Interviewer: The target is a bacterial MoaD/ThiS family protein, with this sequence: MKIDVSLKGRFKDVFQVPDPLHVELRDGGNIRDLLNLLCEKNEPGTDIFYNRDMRLKPNVTVTRNGRFIIHLNWLDTSLSDGDNVAVFTLHCGG

The starting minibinder is: HFMALLKRELNRSPRMSLRELRQAIRRVERGFAREAGSLSEDEFDFVIAYLRDIIPVVRRRYGSRGARLVRRIQAFLREVQRVQQ

Backbone model:
């Protein structure tokens, strides 16, 4: 399935990719699968999004189709073909 | 700062009562009024995402009891989008 990813703030500099970034993910994938795939394709690895305990960094915030995953199923939130995922960092500028 | 306020309101929103959500929206409105002129494009996107996301939260949890708050949020969302342009 095809997912459109918008990387916001400092993530634009880290990945240096188009907005939106078009990502191919397996059918039945979720937010965790998407974030892990982005980590696997980039040199910093899991440190991009996760603390050493593999929990999302507190400053990382994610939406699926404009809905925050804290109001859905967190990292287990399901994805479908054509979904839009935005990833924000709230440490921009400070 | 306003972005820190907004993040805090988002993280607390799953546990808020209708009264607490109403108060949160008022704080967000006041914060936006103070700092709108200094927000980046990504920061505007986050404000808009917050307001759009909280509408279905209020509707699901409170139904008709939340309708006035939803209308207030919708009006504020339109103002935020107007200022962004």
């Amino acid at each position: 399935m095809k997912i459109d990813v918008s990387l916001k703030g400092r993530f634009k500099d880290v990945f240096q990719v188009p907005d939106p970034l078009h990502v191919e993910l397996r059918d039945g994938g979720n937010i965790r699968d998407l974030l892990n795939l982005l980590c696997e394709k980039n040199e910093p690895g899991t440190d991009i999004f996760y603390n050493r305990d593999m929990r999302l960094k507190p400053n990382v915030t994610v939406t699926r189709n404009g809905r925050f995953i804290i109001h859905l199923n967190w990292l287990d939130t399901s994805l479908s073909d054509g979904d839009n995922v935005a990833v924000f960092t709230l440490h921009c500028g400070g | 700062h306003f972005m820190a306020l907004l993040k805090r309101e988002l993280n607390r929103s799953p546990r808020m009562s209708l009264r607490e959500l109403r108060q949160a929206i008022r704080r967000v409105e006041r914060g936006f009024a103070r700092e709108a002129g200094s927000l980046s494009e990504d920061e505007f996107d986050f404000v808009i995402a917050y307001l759009r996301d909280i509408i279905p939260v209020v509707r699901r949890r409170y139904g008709s009891r939340g309708a006035r708050l939803v209308r207030r949020i919708q009006a504020f969302l339109r103002e935020v989008q107007r200022v962004q342009q």

Every structure and binding effect discussed here is a computed prediction, not a measurement.

The first step is D42Y. The binder's Asp42, in helix 3, touches the target's Lys8, hydrogen-bonds to the Gly9 backbone and forms a salt bridge with Lys12. Does tyrosine raise, lower or preserve binding?

Designer: It is predicted to preserve it. Tyr42 lies against target Lys8, Gly9, Phe88, Thr89 and Leu90, hydrogen-bonding to the backbone of the last two. These gains may simply offset the lost salt bridge. The starting sequence remains the working design.

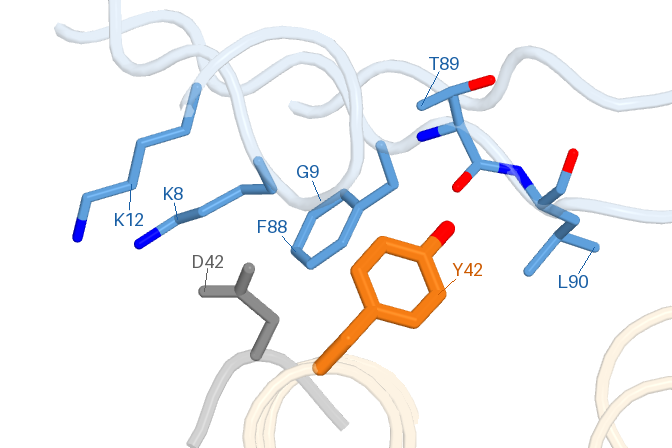
D42Y, with the old side chain gray, the new one orange, and target residues including Lys8, Lys12 and Phe88 blue. Only one of the repeated predictions is pictured each time, with dashes for its possible hydrogen bonds; some don't hold up in repeat predictions, and the text doesn't count them.

Interviewer: Binder Asp53, also in helix 3, sits against target Arg67, Phe68 and His71. It makes a salt bridge with the arginine and hydrogen bonds to the Phe68 backbone and His71. Would D53E strengthen the grip?

Designer: No, the predicted grip is far weaker, so Asp53 stays. No reliable bound arrangement emerges. Glutamate keeps the charge, which suggests that its extra methylene puts the carboxylate out of register with those partners.

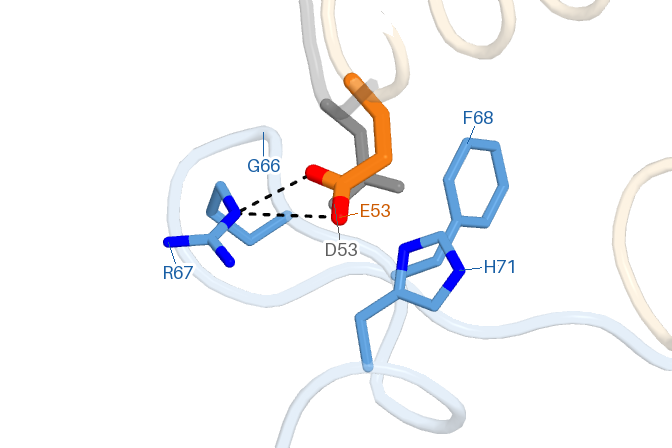
D53E beside target Arg67, Phe68 and His71.

Interviewer: D53Y puts an aromatic ring among those same three target residues. Before I order it, does it hurt binding?

Designer: Yes, modelled binding suffers badly, and the binder has no dependable placement. Tyrosine removes the charge and is probably too bulky for this polar cluster.

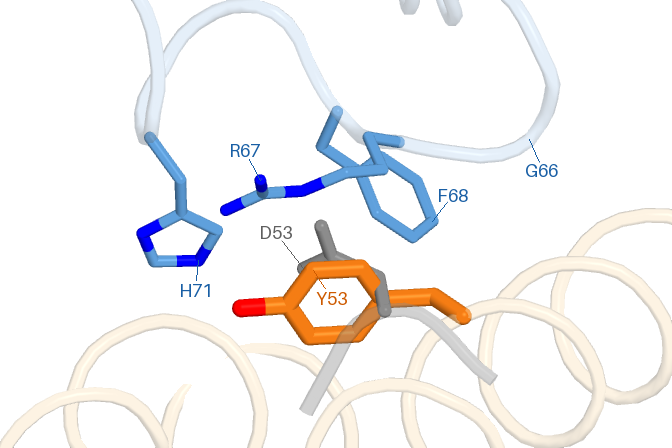
D53Y with target Gly66, Arg67, Phe68 and His71.

Interviewer: Ala49, on the binder's helix 3, rests against target Phe68. Is the A49M version a better binder than the working design?

Designer: No, they are predicted to be on par, so alanine remains. Met49 reaches target Thr63 and Phe88 as well as Phe68, and binder Arg60 is no longer close to target Arg67. However, binder Asp42 and Asp45 lose their contacts with target Lys8, including a salt bridge, so the changes may cancel.

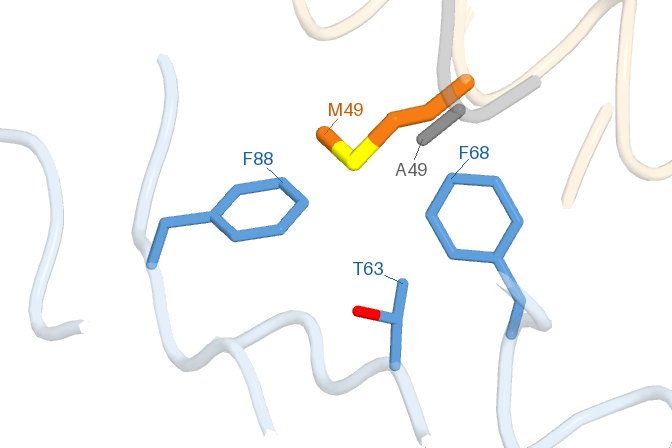
A49M near target Thr63, Phe68 and Phe88.

Interviewer: In helix 1, binder Ser13 hydrogen-bonds to target His71. Will the target be held less tightly after S13A?

Designer: Yes, less tightly in the prediction, so serine is kept. Ala13 only grazes His71. Binder Leu10 picks up packing and a backbone hydrogen bond with that histidine but leaves target Ile70. This apparently fails to make up for the missing hydroxyl.

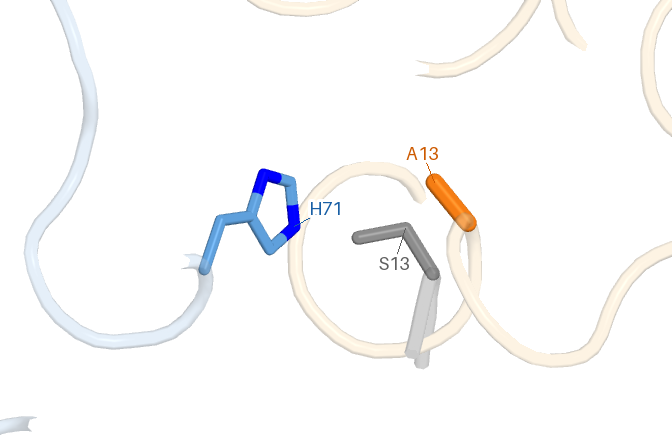
S13A next to target His71.

Interviewer: That Leu10 in helix 1 normally nestles against target Phe68 and Ile70. Does L10F strengthen binding?

Designer: No, computed binding gets much weaker, with no trustworthy picture of the complex. Both side chains are hydrophobic, so shape is the likely problem: a rigid ring may not fit where branched leucine does.

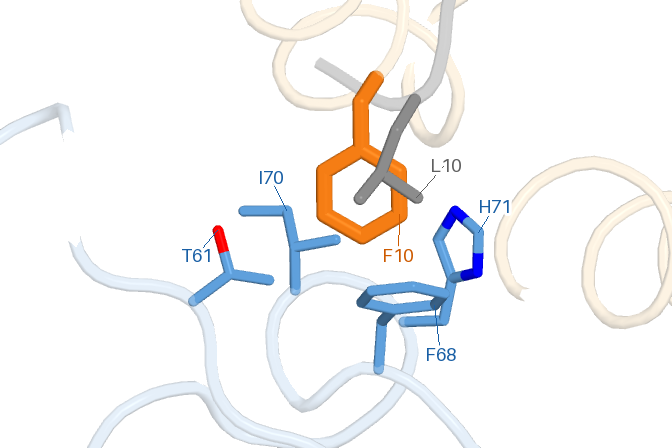
L10F among target Thr61, Phe68, Ile70 and His71.

Interviewer: Back to binder Asp53 and its bonds to target Arg67, Phe68 and His71. Does D53Q raise binding, lower it or leave it alone?

Designer: It lowers predicted binding sharply, and the binder's position becomes uncertain. Glutamine can form hydrogen bonds, but it is both neutral and longer than aspartate, and either difference could matter.

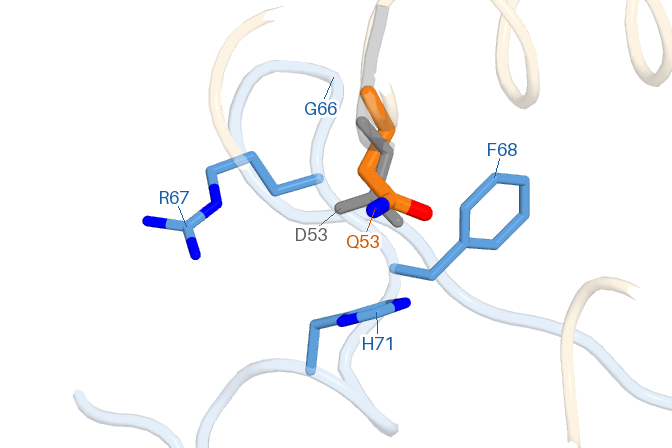
D53Q alongside target Arg67, Phe68 and His71.

Interviewer: Binder Arg60, in helix 3, lies close to another positive residue, the target's Arg67. Would R60E tighten the grip?

Designer: Yes, it is expected to strengthen binding. Glu60 forms a salt bridge with Arg67, although binder Asp42 stops touching target Lys8. Turning repulsion into attraction is the likely benefit. R60E enters the working design.

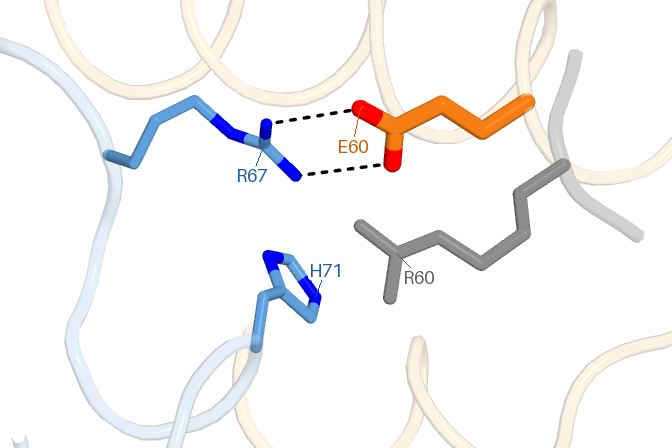
R60E with target Arg67 and His71.

Interviewer: L10Q replaces the binder leucine that meets target Phe68 and Ile70. If I add it to the order, does binding suffer?

Designer: Yes, heavily, according to the prediction, and no convincing bound structure appears. A polar amide probably suits this hydrophobic patch poorly. Together with L10F, that suggests the site needs both leucine's shape and its nonpolar character.

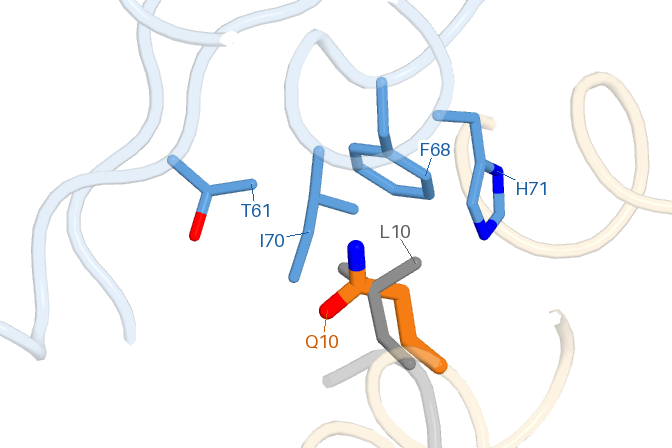
L10Q near target Phe68, Ile70 and His71.

Interviewer: His1 sits in a loop at the binder's tip and has no lasting contact with the target. Does H1W make a better binder than the working design?

Designer: No, it is predicted to be a poorer one, and it is dropped. Trp1 makes no stable contact either, so the contacts don't explain the loss.

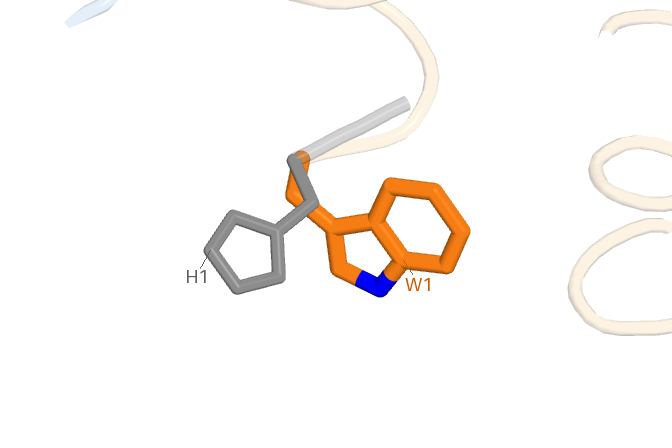
H1W, with no target residue close enough to be drawn.

Interviewer: Binder Asp53 still pairs with target Arg67 and hydrogen-bonds to His71 and the Phe68 backbone. Is the target bound less tightly after D53L?

Designer: Yes, far less tightly as modelled, without a well-defined binding position. Leucine branches much as aspartate does, but its side chain offers neither charge nor hydrogen bonds, which presumably leaves those polar partners unsatisfied.

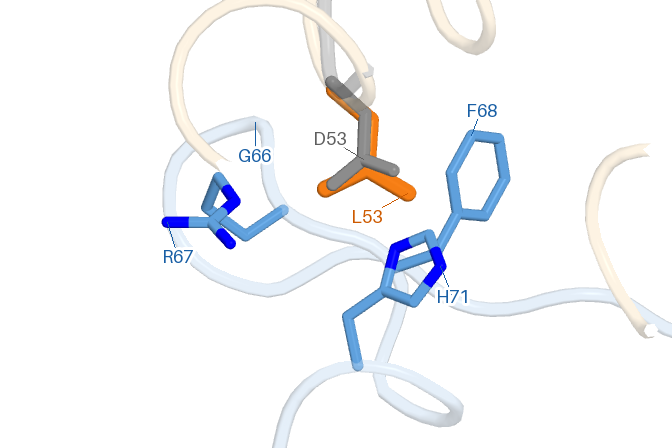
D53L laid onto the earlier design's pose, with target Arg67, Phe68 and His71.

Interviewer: Tyr50, in the binder's helix 3, only brushes target Phe68. Does Y50K strengthen binding?

Designer: No, predicted binding is far weaker, and the complex cannot be placed with confidence. So slight a contact doesn't explain that. Tyrosine might support the binder's own fold, or a positive charge might be unwelcome here.

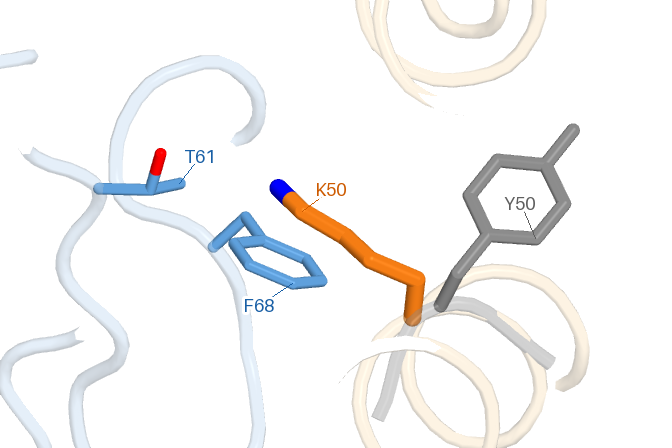
Y50K laid onto the earlier design's pose, with target Thr61 and Phe68.

Interviewer: D53N puts an amide of similar size where binder Asp53 meets target Arg67, Phe68 and His71. Does binding rise, fall or hold?

Designer: It is computed to fall steeply. Asn53 keeps both hydrogen bonds and the packing against Phe68, but loses the salt bridge to Arg67. This points to the charge as crucial, while D53E suggests that it must come on a short side chain. Asp53 stays.

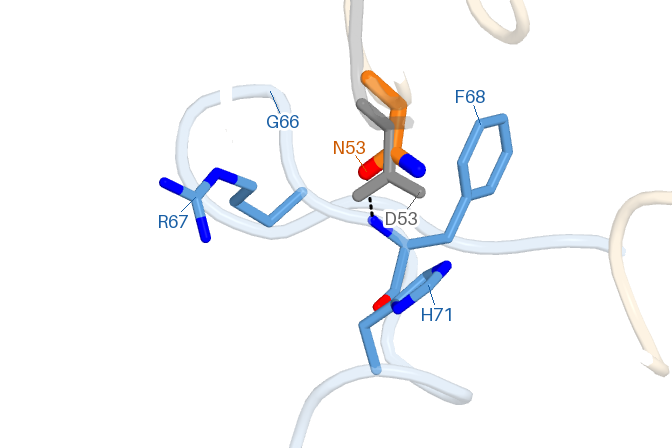
D53N beside target Gly66, Arg67, Phe68 and His71.

Interviewer: Binder Pro56, within helix 3, leans on target Arg67. Would P56E give a stronger grip?

Designer: Yes, the modelled grip is stronger. Glu56 still lies against Arg67, with no salt bridge evident, and binder Asp53 loses its hydrogen bond to the target's Phe68 backbone. The contacts alone don't account for the gain. Removing proline may steady the helix, and more negative charge near Arg67 may help. P56E joins R60E in the working design.

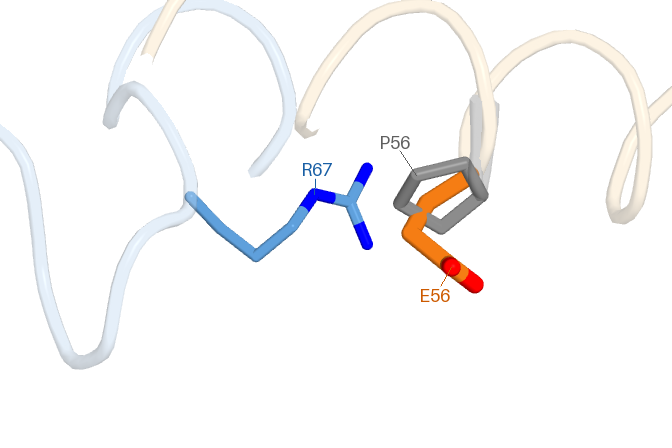
P56E next to target Arg67.

Interviewer: Ala4, in the binder's helix 1, has no consistent target contact. Before A4Q goes on the order sheet, does it hurt?

Designer: No, it is predicted to be essentially neutral, and it isn't carried forward. Gln4 touches target Cys92 and hydrogen-bonds to the Gly93 backbone. That end of the target may be too mobile for such contacts to add much.

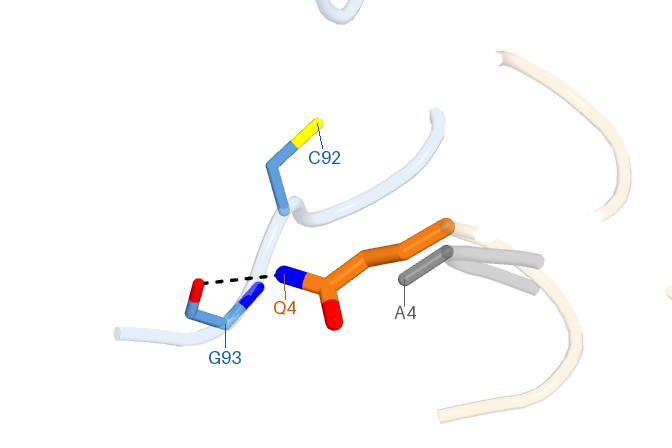
A4Q with target Cys92 and Gly93.

Interviewer: Binder Val57, in helix 3, presses against target His71. Is the V57A version the better binder?

Designer: No, it is expected to be a much poorer one, so valine stays. Ala57 hardly reaches target Arg67 or His71. Binder Asp53 regains its hydrogen bond to the Phe68 backbone but loses its packing against Arg67, and binder Lys7 loses a hydrogen bond to target Thr61. Valine's bulk probably helps seat the helix against His71.

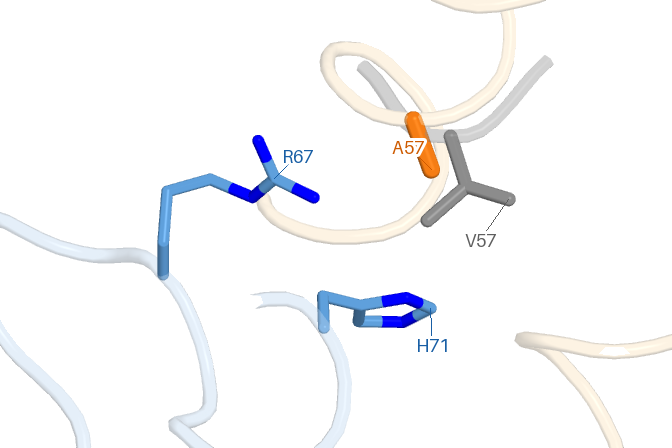
V57A near target Arg67 and His71.

Interviewer: Binder Ala49 still rests on target Phe68. Will the target be bound less tightly after A49T?

Designer: No, more tightly, by prediction. Thr49 touches the same Phe68, so no new partner explains it. A small branched side chain may fill the space more snugly without the rearrangement seen with methionine, though that substitution belongs to an earlier background. A49T joins the working design.

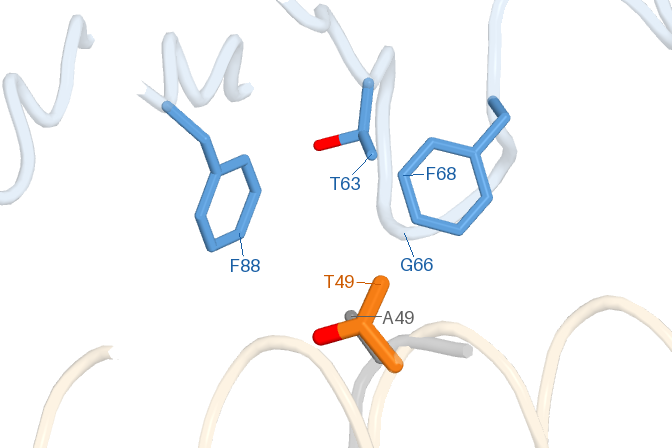
A49T among target Thr63, Gly66, Phe68 and Phe88.

Interviewer: Lys7, in the binder's helix 1, now just skims target Pro58. Does K7Q strengthen binding?

Designer: No, computed binding stays about the same, and lysine is retained. Gln7 hydrogen-bonds to the target's Pro58 backbone and touches Leu90. Lysine makes those same contacts in the starting design, so they seem to come and go at little cost.

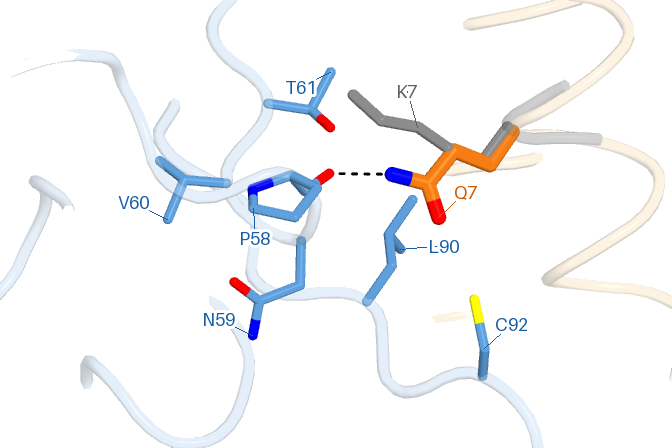
K7Q with target residues including Pro58, Thr61 and Leu90.

Interviewer: Binder Asp42 retains its hydrogen bond to the target's Gly9 backbone and its salt bridge with Lys12. Does D42N raise, lower or preserve binding?

Designer: It preserves predicted binding, so the working design is unchanged. Asn42 keeps the hydrogen bond and lies against Gly9, without the salt bridge. As with D42Y, the pairing with Lys12 appears dispensable.

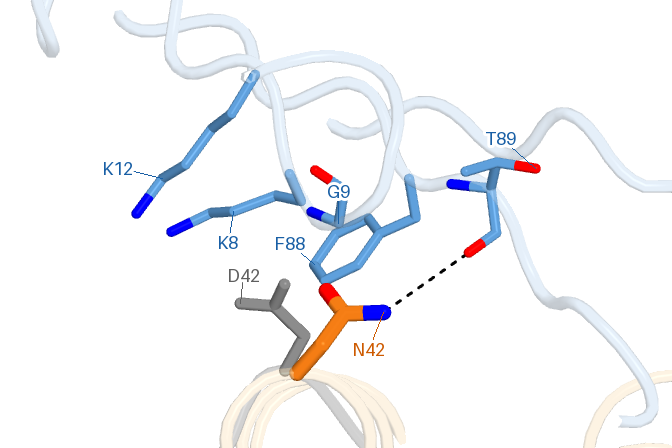
D42N beside target Lys8, Gly9 and Lys12.

Interviewer: Which design comes out best overall?

Designer: The one carrying A49T+P56E+R60E, which is predicted to bind far better than the start and has a confidently modelled interface. Its sequence is: HFMALLKRELNRSPRMSLRELRQAIRRVERGFAREAGSLSEDEFDFVITYLRDIIEVVRERYGSRGARLVRRIQAFLREVQRVQQ

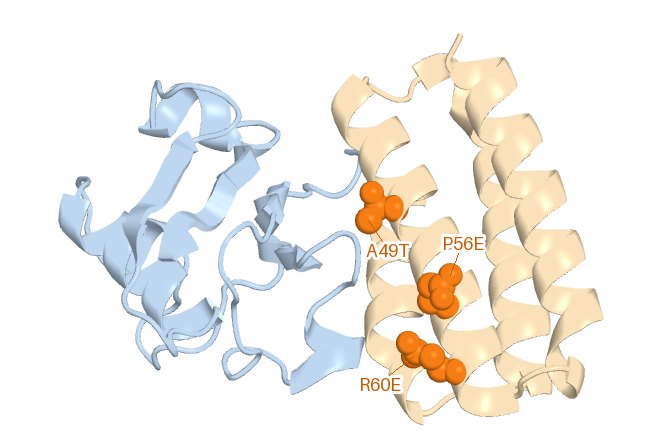
The whole final complex, with the target pale blue, the binder pale orange and the side chains that differ from the start as orange spheres.

Interviewer: What does this target want from a binder?

Designer: The predictions favor negative charge around the target's Arg67 and closely fitted packing over its Phe68, Ile70 and His71. On the binder's helix 3, position 53 needs aspartate, apparently for both charge and length. Glutamate is preferred at 56 and 60, valine at 57 and threonine at 49. On helix 1, leucine at 10 covers the hydrophobic patch, and serine at 13 supplies a hydrogen bond to target His71.

Binder Pro14 and Phe46 add packing, and Asp45 pairs with target Lys8, but no substitution tests them. Binder positions 4, 7 and 42 tolerate the changes tried without a predicted gain, even when contacts are added.

The predictions argue against any of the tested replacements for Asp53, a positive charge at 60, a ring or an amide at 10, and trimming 13 or 57 to alanine. They also disfavor lysine at 50 and tryptophan at 1, so a binder residue with little target contact is not necessarily free to change.